Self-Test: Binder Mutants Against Nitrite Reductase Small Subunit

The target is the small subunit of nitrite reductase [NAD(P)H] from Pseudomonadota.
Target sequence: MSVTPSEWIAVCELGDIPPLGARVVTRPAGAPIALFRTASDTVFALLDRCPHKGGPLSQGIVHGEQVACPLHGFNIAFESGRALPPDDGCATVFRVKREGDAVLLDRAEFATLGVDAAPQPVAFVAPGAAA
Starting binder sequence: QNSFFYHSSRYRKIFRKAKSEDDFAVLIAELIRFLGYQDEDLNEEFFREYRRYRRQGYSYKEIFEKLLDLLAKDRELLEAFFSYIEENVLQ

In silico complex, binder last:
Amino acid sequence: MSVTPSEWIAVCELGDIPPLGARVVTRPAGAPIALFRTASDTVFALLDRCPHKGGPLSQGIVHGEQVACPLHGFNIAFESGRALPPDDGCATVFRVKREGDAVLLDRAEFATLGVDAAPQPVAFVAPGAAA
Amino acid sequence: QNSFFYHSSRYRKIFRKAKSEDDFAVLIAELIRFLGYQDEDLNEEFFREYRRYRRQGYSYKEIFEKLLDLLAKDRELLEAFFSYIEENVLQ
Repeated sequence: MSVTPSEWIAVCELGDIPPLGARVVTRPAGAPIALFRTASDTVFALLDRCPHKGGPLSQGIVHGEQVACPLHGFNIAFESGRALPPDDGCATVFRVKREGDAVLLDRAEFATLGVDAAPQPVAFVAPGAAA
Repeated sequence: QNSFFYHSSRYRKIFRKAKSEDDFAVLIAELIRFLGYQDEDLNEEFFREYRRYRRQGYSYKEIFEKLLDLLAKDRELLEAFFSYIEENVLQ
């Protein structure tokens, strides 16, 4: 008897994402996915890589429905993944939904989307973070 | 710590208008963006301090206050930031 996997994969609960903040979801392959929680508890998902110089968007500043990139403060709109004017660039957007407190990602995107992205710059790895 | 700038009229105007944590998140984001126009090293320093305060559990209001204290060590830069905020964030 076979079981068909759901099109969606549960990756965390809403409570695992700080309000006006982010949580990193690691994958077997590729750059991590950043989950963002707005003031209204809406969850968005972007590749954890700023389009400008690859900085980790998860360390950016969540405000409204956008995140300010840590390298140069580029504002990336969550819905489109696009940098707001006058900046340019586009972050990879992942489909995300909530079922109650569960936060779910599209299974196919989790497996394949953005898996060939360049590594994050070393400057954003906290010194001594490896305990 | 010298809190002289917390009592200026420009400082008070910001805190009269900003109320929610989202409002203060906007102000922090604009401070980081403003510093990116001025000095890349200073931008990186302020962003490191922001991350440190977030890990320590400070509210966005408290973080903005602490970052303003840091900025106030350069009075000319602080006044430029107030002008930037007044033109681009406050009406």
Every structure here is computed, and each verdict on binding comes from scoring the interfaces in those predicted structures, not from measurement.

Problem: The starting design is the first running best. A mutant changes two residues on binder helix 2: Val26 to Asp and Arg33 to Phe. Val26 packs on target His63. Arg33 hydrogen-bonds to the backbone of target Gly73 and forms a salt bridge with target Asp87. What happens to predicted binding?

Solution: Predicted binding is much weaker, and the running best stays. The model finds no reliable placement for this mutant, so there are no new contacts to read. One inference is that Asp26 puts a short, negatively charged group where a greasy one sat. The two mutations are not separated.

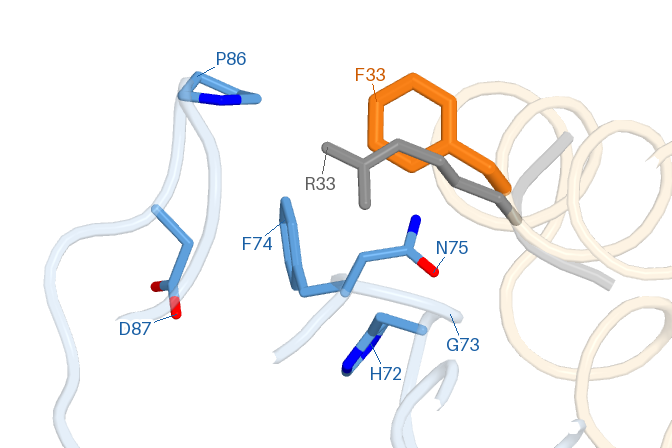
Close-up of Arg33 to Phe, with the old side chain gray, the new one orange and target residues, including Gly73 and Asp87, blue. These views use one predicted model apiece and draw its polar contacts as dashes; a bond that most other predictions lack is treated as absent in the text.

Problem: From the same starting design, Tyr50 to Glu on helix 3 is combined with Tyr60 to Arg on helix 4. Tyr50 packs on target Ile61. Tyr60 packs on target Leu20 and hydrogen-bonds to its backbone. Can charged residues replace both tyrosines?

Solution: Predicted affinity falls sharply; the mutant is dropped. The binder shifts on the target. Glu50 still packs on Ile61, and Arg60 keeps the hydrogen bond but not the packing. Ile32 and Phe47 lose Ile61, and Arg54 loses its hydrogen bond to Leu20, while Ile28 gains Ile61 and Glu40 hydrogen-bonds to His72. A charged Glu50 probably suits greasy Ile61 less well than an aromatic ring.

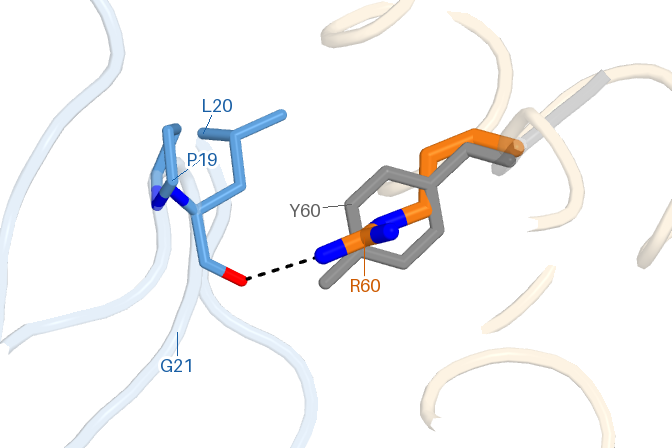
Close-up of Tyr60 to Arg, with target residues Pro19, Leu20 and Gly21.

Problem: The running best is still the starting design. The next mutant carries Ala29 to Tyr on helix 2 and Arg54 to Phe on helix 3. Ala29 packs on target Ile61 and His63; Arg54 hydrogen-bonds to the backbone of target Leu20. How does adding two aromatic rings fare?

Solution: This mutant has much weaker predicted binding and is not kept. Its position on the target cannot be modelled with confidence. Phe54 has no polar side-chain group to replace the hydrogen bond of Arg54, which may contribute, but the pair was tried only together.

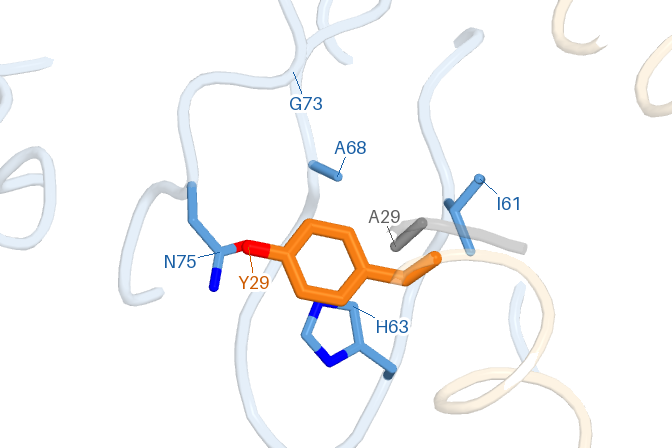
Close-up of Ala29 to Tyr, with target residues including Ile61, His63 and Ala68.

Problem: Three helix 2 mutations go into the unchanged running best: Ala25 to Val, Ala29 to Ser and Ile32 to Ala. Ala25 packs on target His63, Ala29 on Ile61 and His63, and Ile32 on Ile61. Do these modest changes in size and polarity matter?

Solution: They do, at least together: predicted affinity drops by a large margin, and the running best stands. The pose moves. Val25 and Ser29 pack on His63, but Ala32 makes only slight contact with Ile61, His72 and Gly73. Asp22 loses Leu20 and the Gly64 backbone, and Arg51 loses Gln59. New hydrogen bonds run from Asn43 to the Leu71 backbone and from Arg54 to the Pro19 backbone. The smaller Ala32 likely offers too little greasy surface to Ile61.

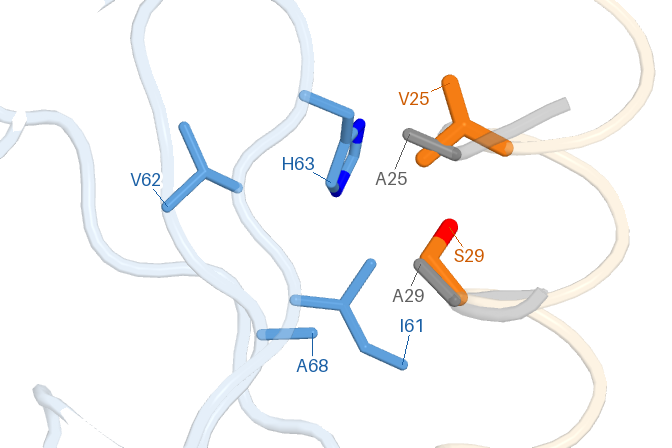
Close-up of Ala29 to Ser and Ala25 to Val, with target residues Ile61, Val62, His63 and Ala68.

Problem: Still working from the starting design, a mutant combines Ala29 to Gly on helix 2 with Arg51 to Pro on helix 3. Ala29 packs on target Ile61 and His63, while Arg51 packs on and hydrogen-bonds to target Gln59. What should we expect?

Solution: Much weaker predicted binding, with no trustworthy pose to examine. The mutant is set aside. Proline tends to disrupt a helix, so Pro51 may disturb more than its own contact, though Gly29 cannot be cleared of blame.

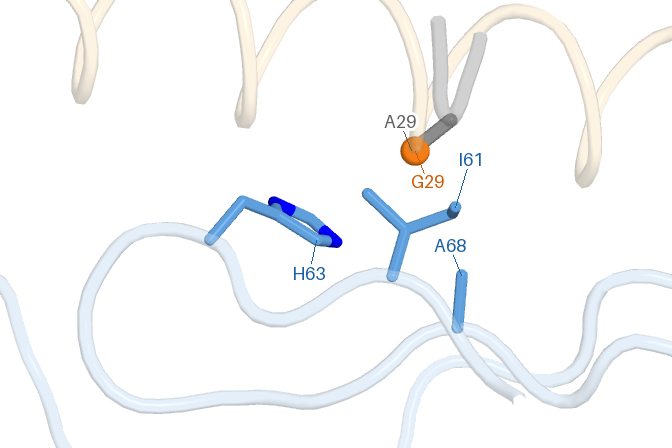
Close-up of Ala29 to Gly, with target residues Ile61, His63 and Ala68.

Problem: The running best has not changed. Now Ala29 to Glu and Arg33 to Tyr on helix 2 join Phe47 to Met on helix 3. Ala29 packs on Ile61 and His63. Arg33 bonds to the Gly73 backbone and to Asp87. Phe47 packs on Gln59, Gly60, Ile61 and Pro70, all in the target. Does the trio help?

Solution: No. Predicted affinity falls a long way, the model cannot place the binder dependably, and the mutations are discarded. Glu29 brings a negative charge to a spot where a small, greasy residue faced Ile61, a plausible cost that this trio does not isolate.

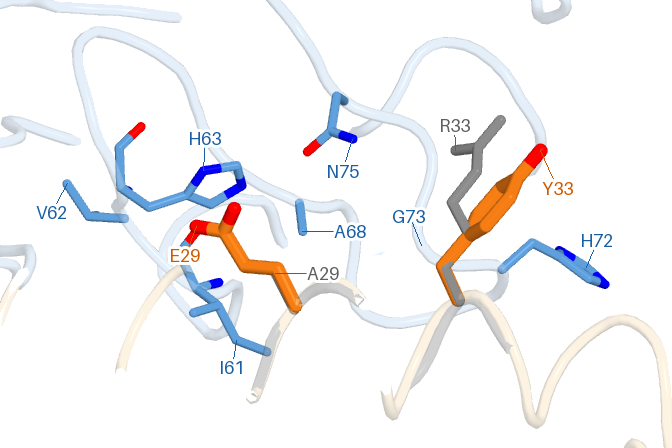
Close-up of Ala29 to Glu and Arg33 to Tyr, laid onto the earlier design's pose, with target residues including Ile61, His63 and Gly73.

Problem: Glu21 to Val on helix 2, Glu40 to Pro on helix 3 and Arg54 to Leu on helix 3 are tested on the starting design. Glu21 and Glu40 make only marginal contact with target Leu20 and His72. Arg54 hydrogen-bonds to the Leu20 backbone. Which way does the prediction go?

Solution: Far downward: predicted binding is much weaker, no dependable pose emerges, and the running best remains. Leu54 cannot form the hydrogen bond that Arg54 made, which may be part of the loss. The other two mutations remain possible causes.

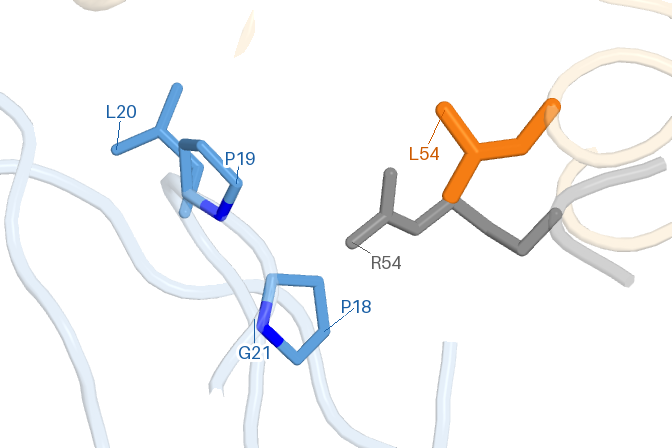
Close-up of Arg54 to Leu, with target residues Pro18, Pro19, Leu20 and Gly21.

Problem: Two helix 3 mutations enter the same running best: Glu40 to Phe and Arg51 to Lys. Glu40 lightly touches target His72; Arg51 packs on and hydrogen-bonds to target Gln59. Does a larger contact at 40 pay off?

Solution: Predicted binding is weaker, so neither mutation is kept. Yet Phe40 packs on Leu71 and His72, and Lys51 keeps both contacts with Gln59. The listed contacts do not explain the decline.

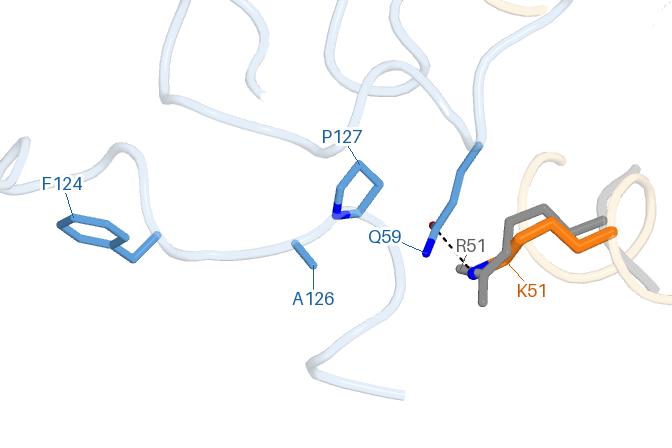
Close-up of Arg51 to Lys, with target residues including Gln59 and Phe124.

Problem: Against the starting design, a mutant has Ile28 to Ala on helix 2 and Arg54 to Gln on helix 3. Ile28 is at the edge of contact with target Ile61, and Arg54 hydrogen-bonds to the backbone of target Leu20. Is a shorter, uncharged polar residue enough at 54?

Solution: Predicted affinity falls, and the running best is retained. Ala28 still grazes Ile61, but Gln54 only brushes Leu20 and loses the hydrogen bond. Asp22 also loses Leu20, and Ala25 loses His63. Gln54 is probably too short to do the work of Arg54.

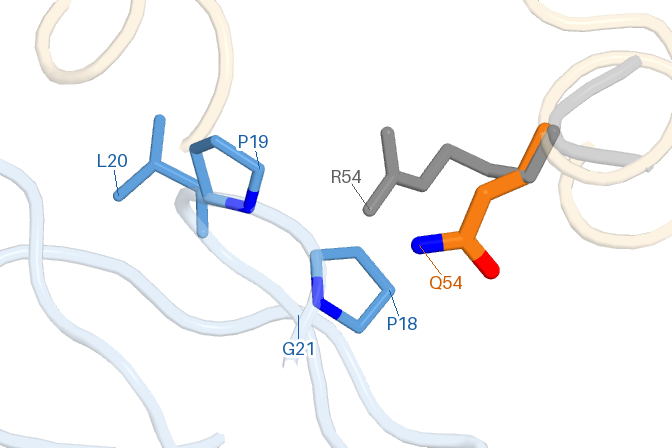
Close-up of Arg54 to Gln, with target residues Pro18, Pro19, Leu20 and Gly21.

Problem: The starting design now receives Val26 to Lys on helix 2 and Asn43 to Gln on helix 3. Val26 packs on target His63; Asn43 just reaches target Leu71. What do a longer charged residue and a longer amide do?

Solution: Predicted binding is much stronger, and this mutant becomes the running best, carrying Lys26 and Gln43. Lys26 still packs on His63, while Gln43 packs on His72. Ile32 loses its packing on Ile61 and Arg51 its hydrogen bond to Gln59, so the gain comes despite some losses. The extra length of Gln43 may let it reach His72, but the two mutations share the credit.

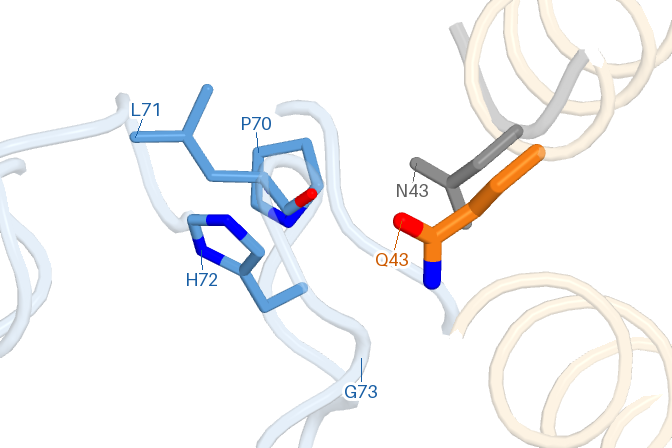
Close-up of Asn43 to Gln, with target residues Pro70, Leu71, His72 and Gly73.

Problem: To the new running best are added Arg33 to Gln on helix 2, Tyr60 to His on helix 4 and Ser83 to Asp on helix 5. Arg33 forms a salt bridge with target Asp87. Tyr60 packs on target Leu20 and hydrogen-bonds to its backbone. Ser83 has no steady target contact. Better or worse?

Solution: Better: predicted affinity rises, and all three mutations are carried forward. Gln33 only skims Asn75, His60 keeps the packing on Leu20 without the hydrogen bond, and Asp83 still has no steady contact. Elsewhere Ile32 packs on Ile61 again and Arg54 adds a hydrogen bond to the Pro19 backbone, though Asp22 loses Leu20. The contacts do not show which mutation brings the gain.

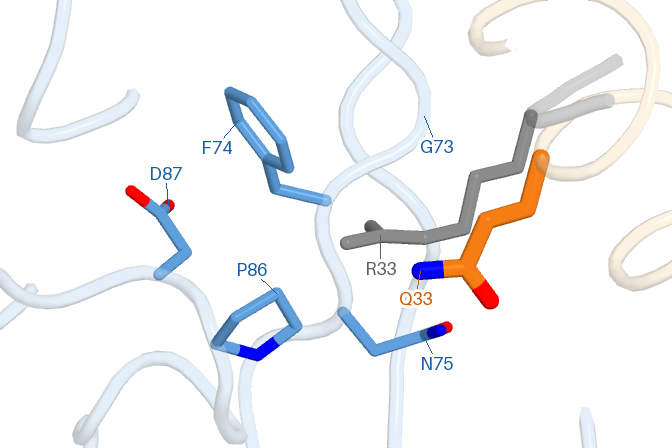
Close-up of Arg33 to Gln, with target residues including Gly73, Asn75 and Asp87.

Problem: The updated running best is given Gln33 to Phe on helix 2 and Phe47 to Met on helix 3. Gln33 barely meets target Asn75. Phe47 packs on target Gly60, Ile61, Cys69 and Pro70. Does moving the aromatic ring change the prediction?

Solution: Predicted binding is essentially unchanged, so the running best keeps Gln33 and Phe47. Phe33 packs on Phe74 and Pro86, while Met47 holds Gly60, Ile61 and Pro70 but loses Cys69. The greasy contact gained at 33 may offset what is lost at 47.

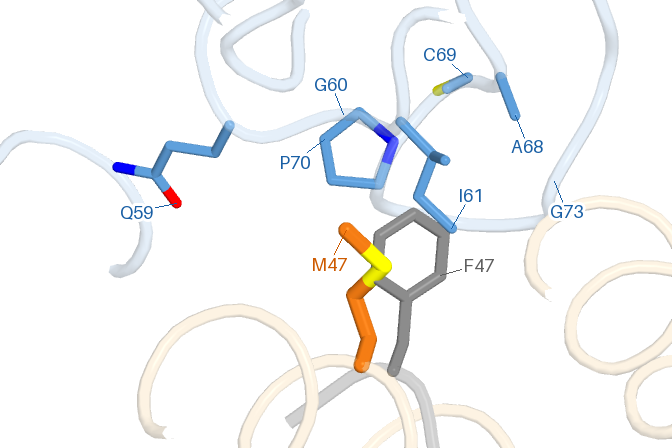
Close-up of Phe47 to Met, with target residues including Ile61, Cys69 and Pro70.

Problem: Two more helix 2 mutations are tried on the running best: Ile32 to Met and Gly36 to Arg. Ile32 packs on target Ile61, and Gly36 has no steady contact with the target. What might a long, positively charged side chain find at 36?

Solution: Predicted binding is stronger, and both mutations stay in the new running best. Arg36 packs on Phe74 and forms a salt bridge with Asp87, while Met32 still packs on Ile61. Gln33 now hydrogen-bonds to the Gly73 backbone, and Phe47 trades Gly60 for Gly73. The attraction between Arg36 and Asp87 is a likely contributor, although Met32 arrives with it.

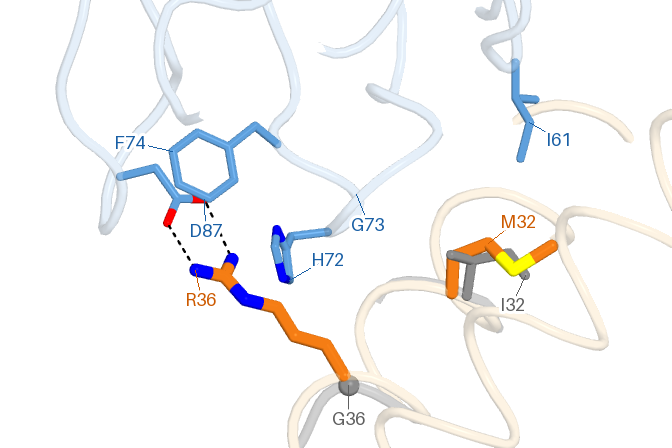
Close-up of Ile32 to Met and Gly36 to Arg, with target residues including Ile61, Phe74 and Asp87.

Problem: Into this running best go two helix 3 mutations, Phe47 to Met and Arg54 to Gln. Phe47 packs on target Ile61, Cys69, Pro70 and Gly73. Arg54 hydrogen-bonds to the backbones of target Pro19 and Leu20. Can the design absorb both?

Solution: Predicted affinity falls, and the mutant is rejected. Met47 keeps only Ile61 and Pro70, and Gln54 just touches Leu20 and Gly21. Arg51 regains its hydrogen bond to Gln59, but Gln43 loses both its packing on His72 and its hydrogen bond to that residue's backbone. The shorter Gln54 probably cannot replace the bonds of Arg54.

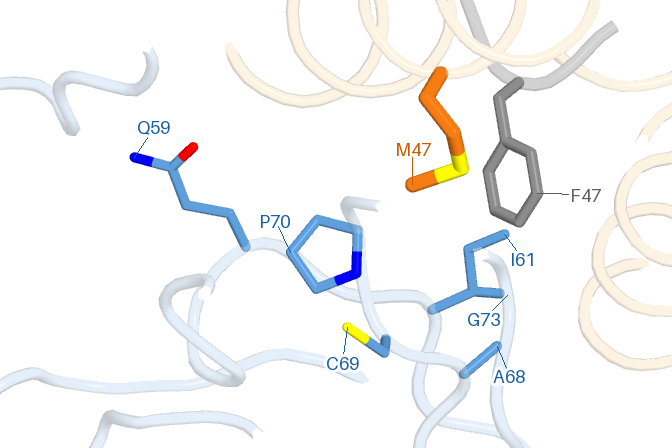
Close-up of Phe47 to Met, with target residues including Ile61, Cys69, Pro70 and Gly73.

Problem: The running best is next mutated at Ala29 to Glu on helix 2, with Glu40 to Asp and Phe47 to Tyr on helix 3. Ala29 packs on target His63, Glu40 is barely in contact with target His72, and Phe47 packs on Ile61, Cys69, Pro70 and Gly73. Do added polar groups help?

Solution: Predicted binding is weaker, so the running best is unaltered. Glu29 packs on His63 and hydrogen-bonds to Asn75. Tyr47 keeps Ile61, Cys69 and Pro70 and bonds to the backbones of Ala68 and Cys69. Asp40 has no steady contact, and Gln43 loses His72 entirely. That last loss may outweigh the new hydrogen bonds, but the trio leaves the cause open.

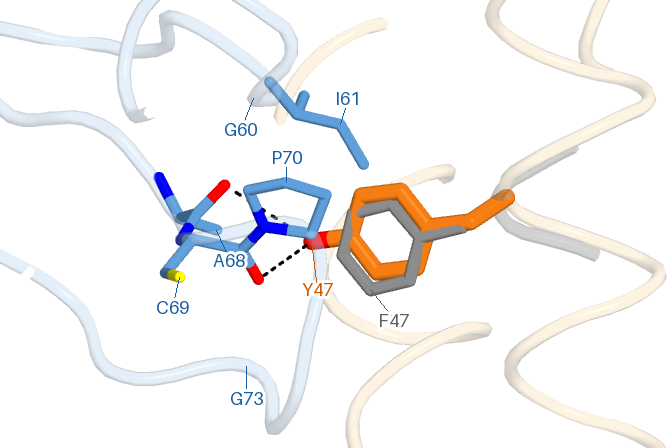
Close-up of Phe47 to Tyr, with target residues including Ile61, Ala68, Cys69 and Pro70.

Problem: Ala25 to Asn and Tyr37 to Leu on helix 2 join Glu40 to Phe on helix 3, again in the running best. Ala25 packs on target His63; Tyr37 and Glu40 make faint contact with target Pro86 and His72. How does the prediction respond?

Solution: Predicted affinity declines, and the mutations are not kept. Asn25 packs on Ile61 and hydrogen-bonds to the Val62 backbone but gives up His63. Leu37 has no steady contact, and Phe40 only grazes His72. Asp22 gains Leu20 and His63, and Arg36 gains the His72 backbone. Against that, Gln43 loses its hydrogen bond to His72, Phe47 loses Gly73 and Arg54 loses the Pro19 bond. Polar Asn25 may suit this packed spot less well than Ala.

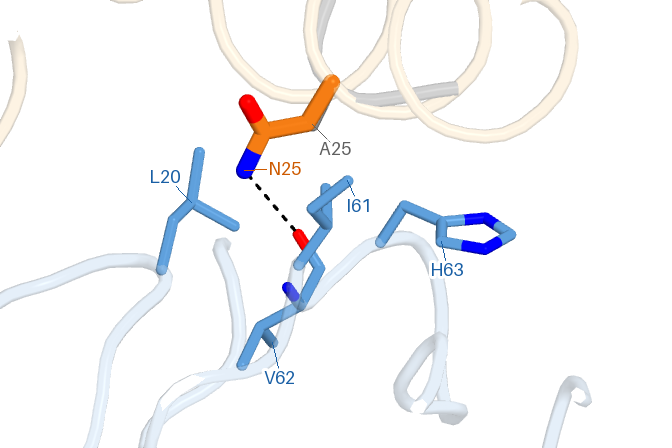
Close-up of Ala25 to Asn, with the old binder laid onto the new pose and target residues Leu20, Ile61, Val62 and His63.

Problem: The running best receives Ala25 to Phe on helix 2 and Gln43 to Ser on helix 3. Ala25 packs on target His63. Gln43 packs on target His72 and hydrogen-bonds to its backbone. What follows from enlarging one side chain and shortening the other?

Solution: Predicted binding is much weaker, and the model loses any reliable pose. The running best survives intact. Phe25 is far bulkier than Ala and may not fit against His63, but Ser43 could be equally to blame.

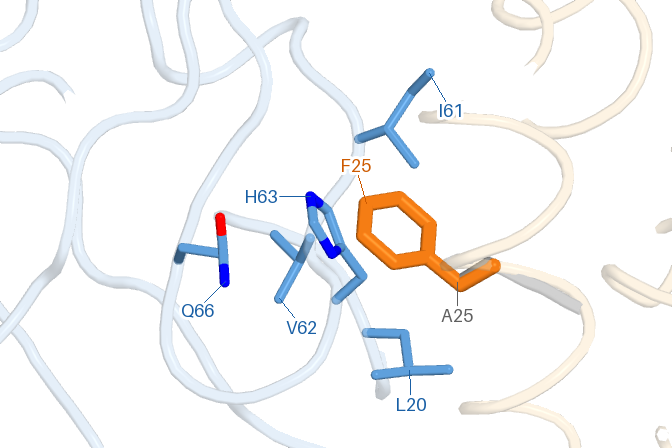
Close-up of Ala25 to Phe, laid onto the earlier design's pose, with target residues including Ile61, His63 and Gln66.

The overall best is therefore the mutant that added Met32 and Arg36. It also carries Lys26, Gln33, Gln43, His60 and Asp83, and its predicted binding is much stronger than that of the starting design.
Final binder sequence: QNSFFYHSSRYRKIFRKAKSEDDFAKLIAELMQFLRYQDEDLQEEFFREYRRYRRQGYSHKEIFEKLLDLLAKDRELLEAFFDYIEENVLQ

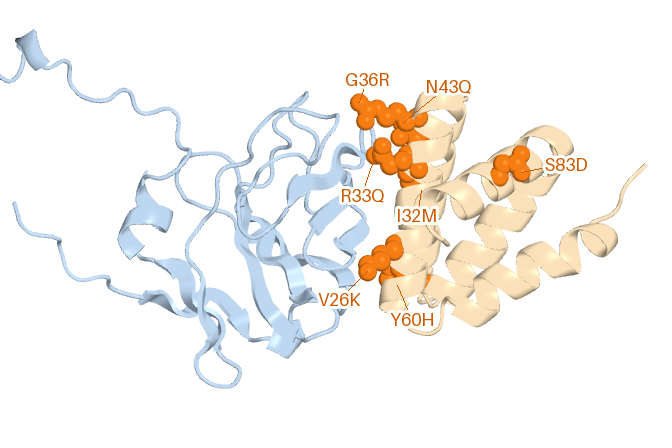
The whole final complex, with the target pale blue, the binder pale orange and the side chains that differ from the start shown as orange spheres.

What does this target want from a binder? The predictions favor a compact, mostly greasy core facing Ile61 and His63. Small Ala suits positions 25 and 29: every replacement tried there sits in a weaker mutant, though always with companions. Position 32 favors a sizeable greasy residue, Ile or Met, and the mutant with Ala there does poorly. Keep an aromatic ring at 50. Phe is the safest choice at 47, since Met is at best neutral in combination and Tyr appears only in a weaker mutant.

Around that core, the predictions favor well-placed polar groups. Arg54 can hydrogen-bond to the backbones of Pro19 and Leu20, and every mutant with Phe, Leu or Gln there is weaker. Gln43 suits His72, and Arg36 suits the negative charge of Asp87. Lys26 is compatible with His63, whereas Asp26 appears only in a much weaker mutant. Gln33 and His60 belong to the best design, but their separate effects are unknown.

Avoid Pro at 40 or 51, bulk or charge at 29, and changes at 40 made merely to gain contact: both mutants with Phe40 are weaker. Since most mutations were tried in groups, these are leanings to test singly, not settled rules.